Designing a minibinder against a Bacillota flagellin N-methylase

The chemical problem at this site on the Bacillota flagellin N-methylase was a mixed surface. Aromatic and aliphatic side chains, mostly on helices, lay among glutamines, threonines and charged residues. A binder covering such a surface has to bury the oily groups while leaving the polar ones with a partner or access to water. All the structures and binding effects described here were computed rather than measured, so they could be mistaken.

Target sequence: MDHKYFQHSDLAKVYCEKCNGCGDCCHGMTDTIHLDPWDIYQLSSGLGKSFEELRAAGILALHEEEGMILPHLRMQDGENGACPLLSSDGRCSIHPFRPGLCRLFPLGRDYDADTRTFRYFIVDNGCDMPGKIKVRISKWLGIAELSEYEKYVSEWHYFCKDVKSFLASSDDTAFAQQLNLFILKVFFVTPYVIPEDGSSDFYSLFRMRLTQARTVL

Starting binder sequence: NMSLPEQLKAFKAEIKRKAASFKRGIRETGSKINLDLLKDALDLLQFYARRMIAKYRRMIREAEAQ

This is the structural model for those sequences.
Amino acid sequence: MDHKYFQHSDLAKVYCEKCNGCGDCCHGMTDTIHLDPWDIYQLSSGLGKSFEELRAAGILALHEEEGMILPHLRMQDGENGACPLLSSDGRCSIHPFRPGLCRLFPLGRDYDADTRTFRYFIVDNGCDMPGKIKVRISKWLGIAELSEYEKYVSEWHYFCKDVKSFLASSDDTAFAQQLNLFILKVFFVTPYVIPEDGSSDFYSLFRMRLTQARTVL
Amino acid sequence: NMSLPEQLKAFKAEIKRKAASFKRGIRETGSKINLDLLKDALDLLQFYARRMIAKYRRMIREAEAQ
Repeated sequence: MDHKYFQHSDLAKVYCEKCNGCGDCCHGMTDTIHLDPWDIYQLSSGLGKSFEELRAAGILALHEEEGMILPHLRMQDGENGACPLLSSDGRCSIHPFRPGLCRLFPLGRDYDADTRTFRYFIVDNGCDMPGKIKVRISKWLGIAELSEYEKYVSEWHYFCKDVKSFLASSDDTAFAQQLNLFILKVFFVTPYVIPEDGSSDFYSLFRMRLTQARTVL
Repeated sequence: NMSLPEQLKAFKAEIKRKAASFKRGIRETGSKINLDLLKDALDLLQFYARRMIAKYRRMIREAEAQ
């Protein structure tokens, strides 16, 4: 099925004035709202909680994804279980620091392995509300330094693909366990401490850690 | 195509280069977080190396036994 593809500078017909924080996309997601290191950094900073504290509070849980152990937003139990961060009035209590997938909906990313970049598309059957108008994708996402974020999210995507390929080709369960513990510690548990003087940022700290992890493999 | 003994030799050389890189980083970093991460990376590399060397040695013995 062919999709219309977009870059972040394009207009996409995704904005719905009637959907002013309705919360429908925050129900029934089970373990599918996957969290990457930037998401944990955003949540940790916004909520003042470490990764371990977020887990203890029931905000995130771990799942297995092709041999990797990775975090996701922990939805409440039940068929239509709600996000734990919906407030009593049905609005997202963490809107300014939402995970990337929550910002992306109803867009998806289509990755190209040759260039290790992606294009945006509108997910079929994502949101069927009438009266949608065009909005610039960069404004829709609301991510500061979006070009750096886009490089980052592609780097994380392909690192995970490489780890999954390694795990699929190995029968060493003891090493797989140690690799998973290392990845969780390095990318999620160890905080990203941003210097106040502006000498570094999340993306440079992440890339230093990524380089170390890729050197091991 | 490399023989199993040649593959083991190449693997050991690769591990030596990677370990030297991590050891240099440990010596040069002024960051406690980076120091701890580099030590963890070196530990994981050494754990991996021991397991792979044992695997190569078993494969070589099995090939020699026919």

The binder had 66 residues, and every residue mentioned with a higher number belongs to the target. In the starting model, the binder's first helix met the end of the target chain through K18 and F22, while its second helix supplied the contacts running from L37 to R51. Each mutant was made from the working design, meaning the best one up to that point, and compared with it.

1. For the binder in complex with the target, N34F with L44W was predicted to reduce affinity sharply. Both positions were on the second helix, where N34 had only grazed target M208 and L44 had nestled among target F175, Q178, L179, F182 and V216. The mutant could not be placed reliably on the target. Tryptophan may have been too large for the leucine's space, but the paired edits left the cause uncertain, and neither was kept.

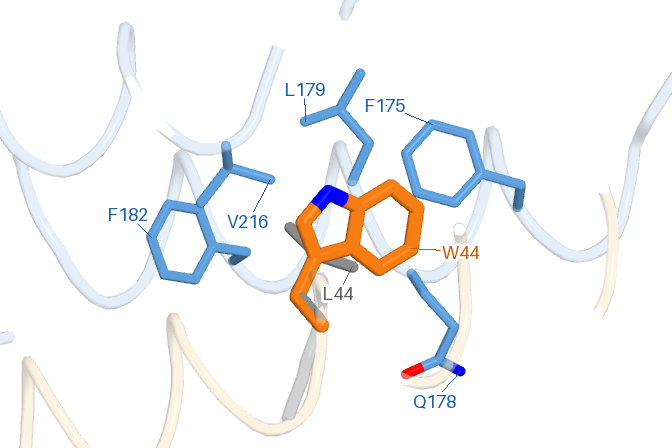
Binder L44W laid onto the earlier design's pose near target F175, Q178, L179, F182 and V216, with the old side chain gray, the new one orange and target residues blue. The close-ups each come from a single predicted structure, whose polar contacts are dashed; a bond that most other predictions lack is treated as absent in the text.

2. The predicted outcome of L37F was a less stable complex. On the second helix, L37 had rested against target V186, T190 and R209. Phenylalanine kept V186 and R209, lost T190 and reached F182 and Q212. The flat ring probably fitted this spot less well than the branched leucine, despite its new neighbors, so leucine stayed.

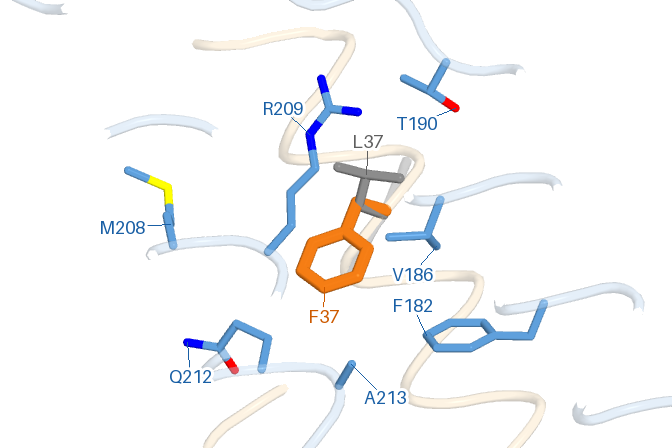
Binder L37F with nearby target residues including F182, V186, T190, R209 and Q212.

3. Consider F22A, which hurt predicted binding. From the first helix, the F22 ring had covered target Q212, T215 and V216, whereas alanine made no lasting contact. A methyl group was presumably too short to bridge the gap, and the working design kept its phenylalanine.

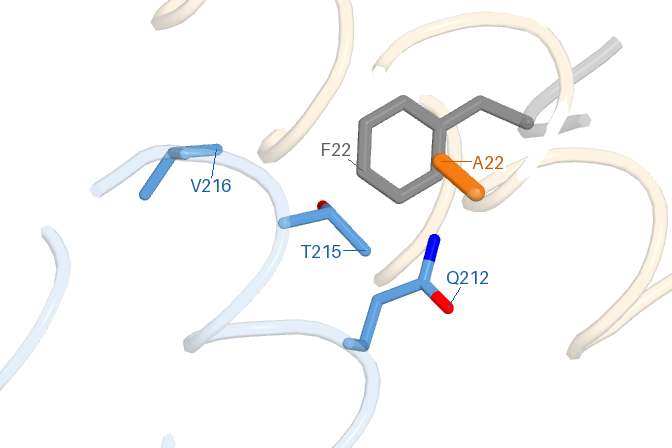
Binder F22A beside target Q212, T215 and V216.

4. The mutant carrying Y48W and R51N had much lower predicted affinity. On the second helix, tryptophan lay against target F166 and F175, as Y48 had. R51 had packed against target D172 and formed a salt bridge with it, which asparagine replaced with a hydrogen bond. Losing the charge pair was a plausible cost, though the larger ring could also have contributed. Both edits were dropped.

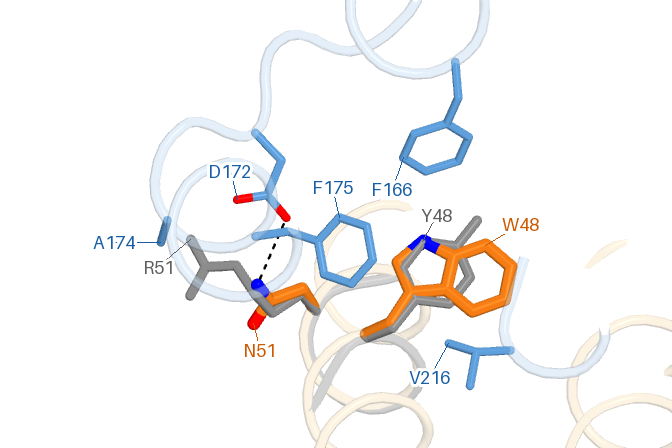
Binder Y48W and R51N with target residues including F166, D172 and F175.

5. F22L together with R61K left the computed stability of the complex about the same. Leucine retained target T215 but gave up the ring's contacts with Q212 and V216. Position 61, late in the second helix, had no consistent target partner as either arginine or lysine. Set beside F22A, this suggested that a medium-sized hydrophobic group could suffice at position 22, although F22L was not tested alone. The working design stayed as it was.

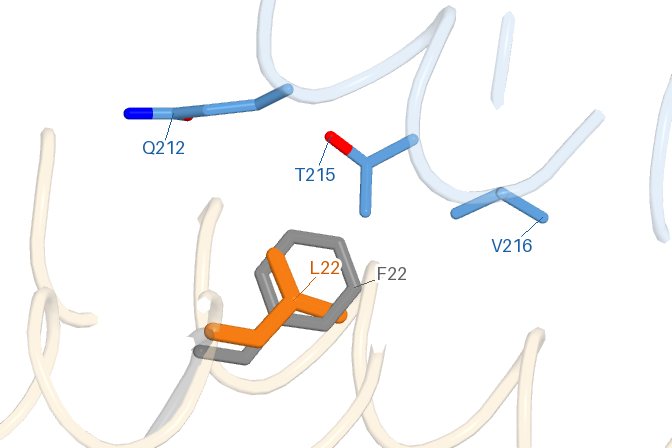
Binder F22L beside target Q212, T215 and V216.

6. Take K18L with L45W, a pair that badly hurt modelled binding. K18, on the first helix, had leaned on target T215 and hydrogen bonded to the backbone of T215 and L217. L45, on the second, had just brushed target V216. No dependable binding arrangement emerged for the mutant. Leucine's side chain cannot donate hydrogen bonds and tryptophan needs extra room, so either edit could have been responsible. Neither was retained.

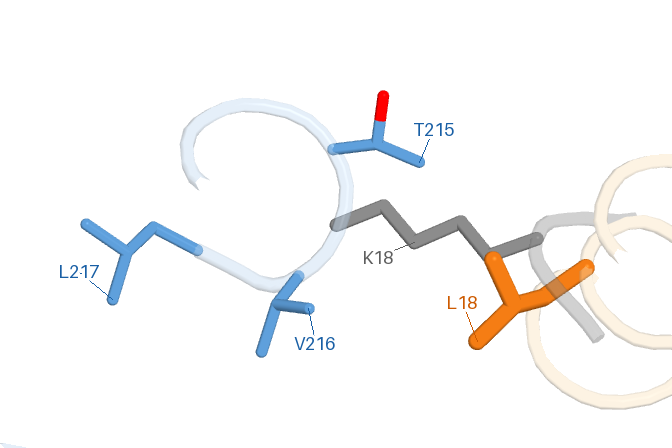
Binder K18L laid onto the earlier design's pose near target T215, V216 and L217.

7. In complex with the target, the G25Q and F47Y mutant showed higher predicted affinity. Position 25, on the first helix, made no persistent target contact before or after. On the second helix, F47 had touched target A174, F175 and Q178, and tyrosine kept the latter two. Elsewhere, binder N34 gained a hydrogen bond to target Q212, and binder L45 settled against V216. Glutamine favors a helix more than glycine does, and tyrosine may suit a partly exposed edge, but neither effect was isolated. Both edits entered the working design.

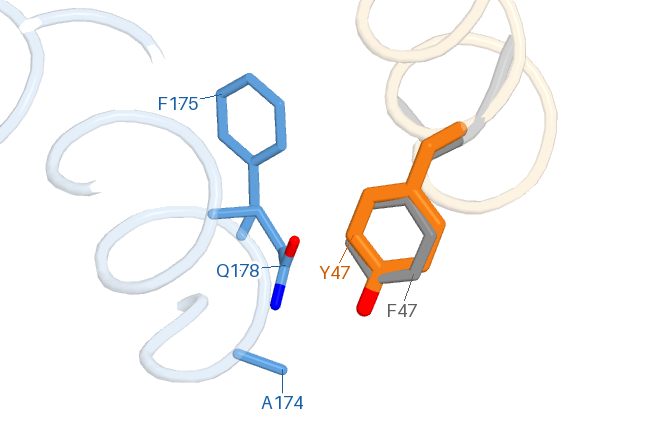
Binder F47Y beside target A174, F175 and Q178.

8. The computed outcome of Y48F was a destabilized complex. This second-helix edit removed only a hydroxyl, and the ring still met target F166 and F175. The contacts did not explain the loss, and tyrosine was retained.

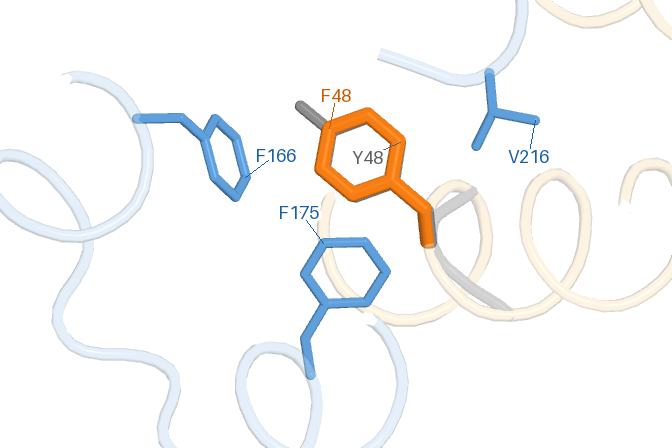
Binder Y48F with target F166, F175 and V216.

9. As for L38R, it severely hurt predicted binding. L38, on the second helix, had lain against target Q212. In the mutant, the binder sat differently on the target, with the arginine against target L181. A long, charged side chain may have been hard to accommodate where leucine had been, so the new contact is best read as a sign of displacement. The edit was discarded.

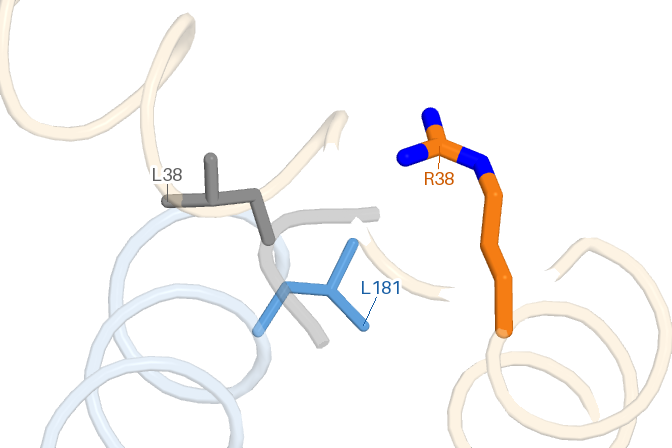
Binder L38R near target L181, with the old binder laid onto the new pose.

10. The K18M and L38H mutant was predicted to lose a great deal of affinity. In the working design, K18 touched target T215 and hydrogen bonded to its backbone, while L38 met target Q212. The mutant's placement was too uncertain to assign contacts. Methionine has much of lysine's length without the amino group, and histidine is more polar than leucine, so both were plausible liabilities. Neither went forward.

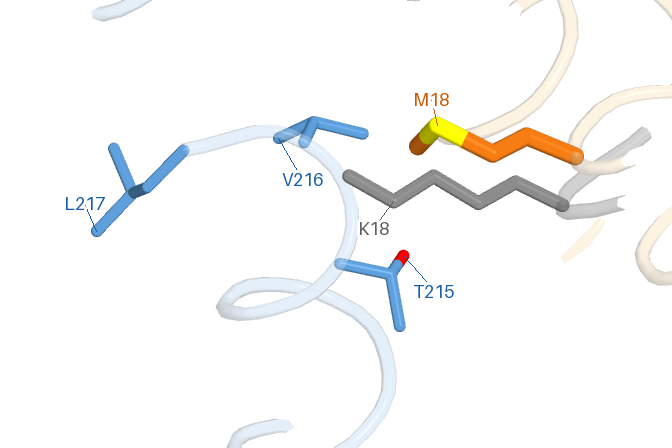
Binder K18M beside target T215, V216 and L217.

11. Combining L37R with D40F strongly destabilized the modelled complex. On the second helix, L37 had contacted target V186, T190 and R209, while D40 had packed against F182 and K185 and formed a salt bridge with that lysine. The mutant found no convincing seat on the target. Adding a positive charge and removing a negative one near target K185 and R209 may have caused repulsion, although the added bulk could also have mattered. The pair was rejected.

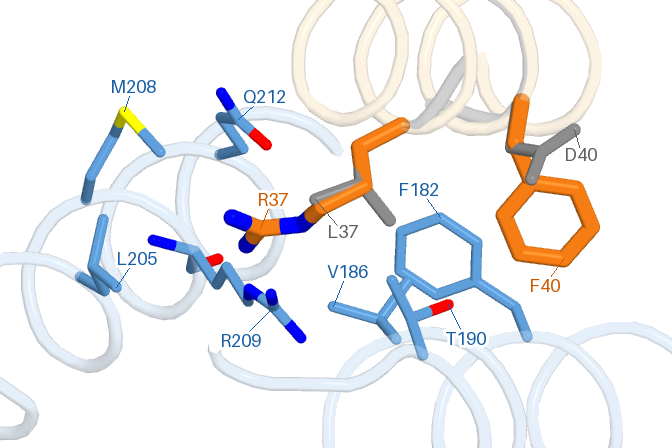
Binder L37R and D40F laid onto the earlier design's pose, with target residues including F182, V186, T190 and R209.

12. Now for L45W alone, which greatly weakened predicted binding. Leucine had packed against target V216, but tryptophan only skimmed T215 and V216. Binder F22 also lost its contacts with Q212 and V216, and binder N34 lost its hydrogen bond to Q212. The bulky ring seemed to wedge this part of the interface apart, so L45 stayed. The same edit may have contributed to the result of mutant 6.

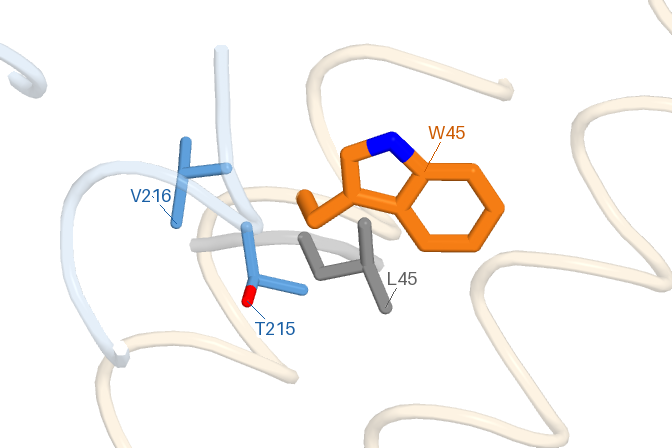
Binder L45W beside target T215 and V216.

13. For the bound binder, L44Y was computed to be a strongly affinity-reducing change. Leucine had been surrounded by target F175, Q178, L179, F182 and V216, and with tyrosine there was no trustworthy model of the complex. This mostly hydrophobic hollow probably had little room for a large aromatic group, a reading that also fitted the tryptophan in mutant 1. The working design kept L44.

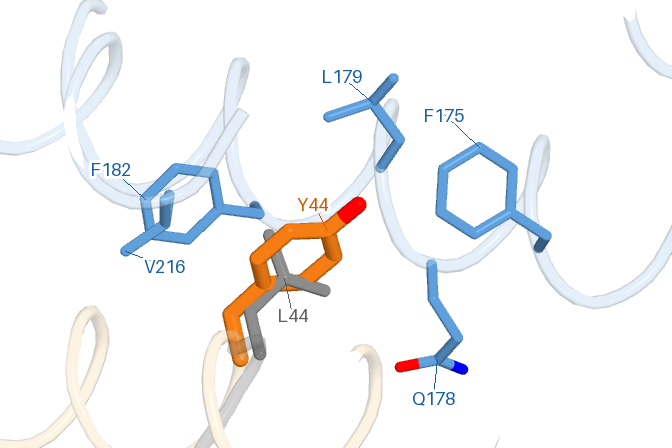
Binder L44Y among target F175, Q178, L179, F182 and V216.

14. The predicted outcome of K18W with N34I was a far less stable complex. K18 had hydrogen bonded to the backbone of target T215, while N34 had touched target M208 and hydrogen bonded to Q212. The mutant could not be positioned with any certainty. Neither replacement was likely to reproduce those polar interactions, but their separate costs were unknown, and both were set aside.

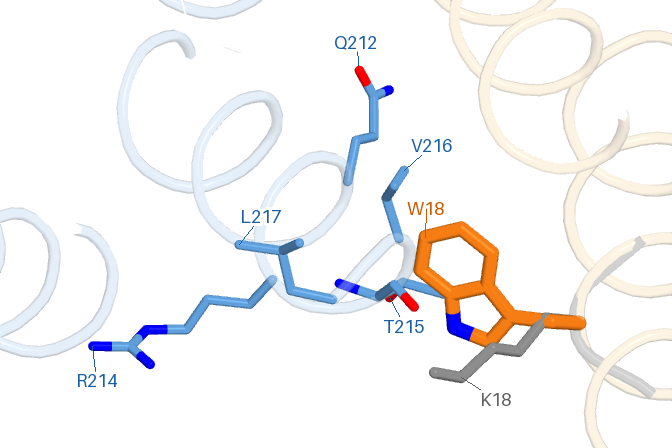
Binder K18W laid onto the earlier design's pose near target Q212, R214, T215, V216 and L217.

15. Turning to K18S, this edit hurt modelled binding severely. Lysine had reached target T215 and its backbone, whereas the serine mutant had no well-defined position on the target. Serine can form hydrogen bonds, so polarity alone was apparently insufficient, and lysine's reach, its charge or both seemed to matter. With no second edit involved, the loss could be traced to position 18, which remained lysine.

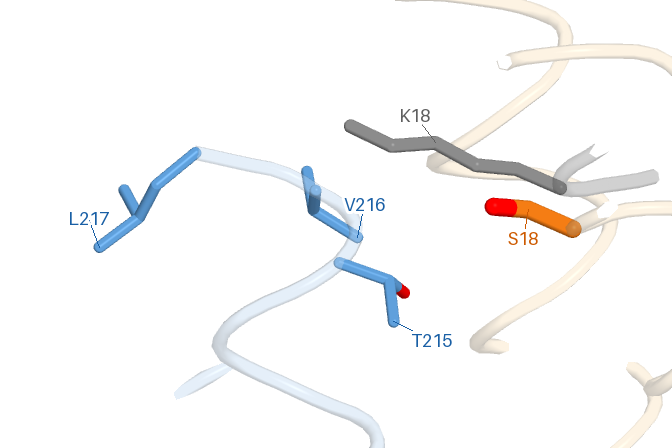
Binder K18S beside target T215, V216 and L217.

16. The mutant with K18Q and Y48W showed a large drop in predicted affinity. K18 had engaged target T215, and Y48 had rested on target F166 and F175, but no reliable contacts could be read after the edits. Neutral glutamine may have been a poor substitute for lysine despite being longer than serine. Y48W again came with a partner, so its own effect stayed unresolved. Neither edit was adopted.

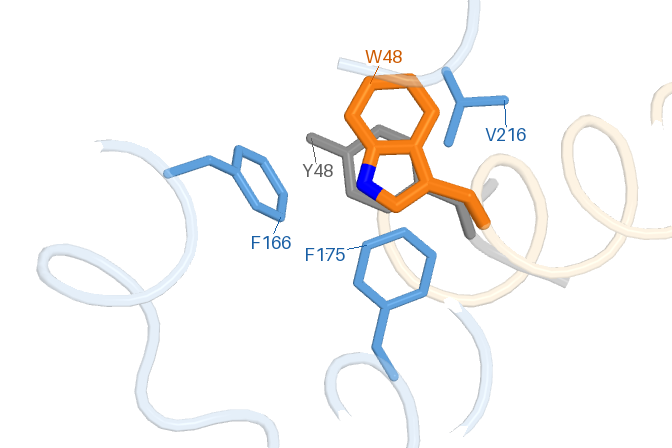
Binder Y48W with target F166, F175 and V216.

17. Pairing I33W with Y48M greatly destabilized the computed complex. Early in the second helix, I33 had touched target V193, and tryptophan met T190 and P191 instead. Methionine at position 48 kept target F175 but lost F166, and binder L45 came away from V216. Reduced aromatic packing or the relocated contact at position 33 could have accounted for the decline. The working design was unchanged.

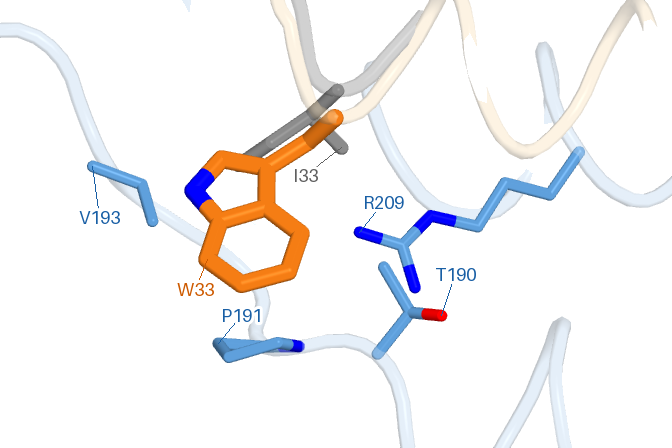
Binder I33W with target T190, P191, V193 and R209.

18. Consider D40S, which helped predicted binding. On the second helix, D40 had packed against target F182 and K185 and formed a salt bridge with K185. Serine kept both packing contacts and hydrogen bonded to the lysine, while binder D36, a helical turn away, took over the salt bridge. The gain may have come from giving target K185 a neutral hydrogen-bond partner while preserving a charge pair. This edit joined the working design.

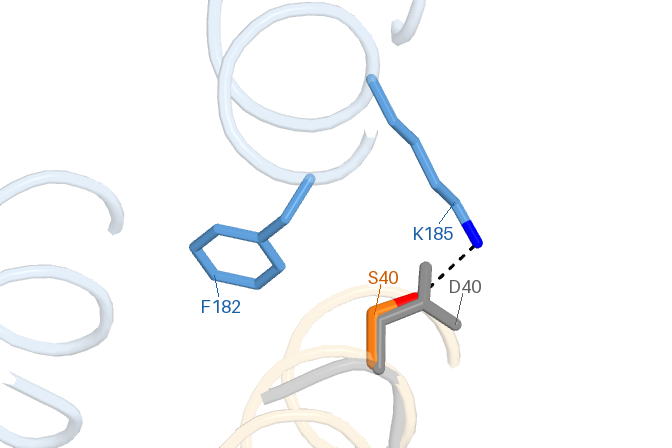
Binder D40S beside target F182 and K185.

The best design overall carried G25Q, F47Y and D40S. It was predicted to bind far better than the starting binder, and its interface was modelled with confidence.

Final binder sequence: NMSLPEQLKAFKAEIKRKAASFKRQIRETGSKINLDLLKSALDLLQYYARRMIAKYRRMIREAEAQ

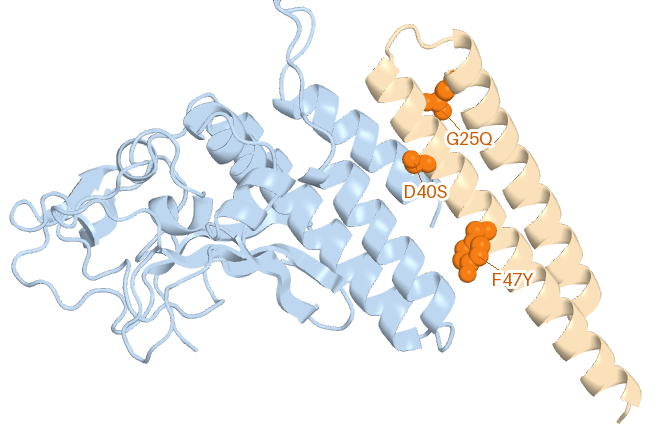
The whole final complex, with the target pale blue, the binder pale orange and the side chains changed by G25Q, F47Y and D40S shown as orange spheres.

For this target, the predictions favored a hydrophobic center built from moderately sized side chains. That meant binder L44 in the hollow around target F175, L179 and F182, supported by L37 near V186, L38 against Q212 and L45 against V216. On the first helix, they favored lysine at position 18, reaching the backbone at the target's C-terminal end, and a substantial hydrophobic group at position 22, either phenylalanine or possibly leucine.

Around that center, the models preferred tyrosine to phenylalanine at binder position 48, and serine to aspartate at position 40, with binder D36 available to pair with target K185. Binder Q25 and Y47 were favored as a pair. The salt bridge from binder R51 to target D172 and the hydrogen bond from binder N34 to target Q212 looked worth preserving, though neither position was edited alone. The predictions argued most clearly against aromatic bulk at binder positions 37, 44 and 45, arginine at 38, trimming position 22 to alanine, and giving up the lysine at 18.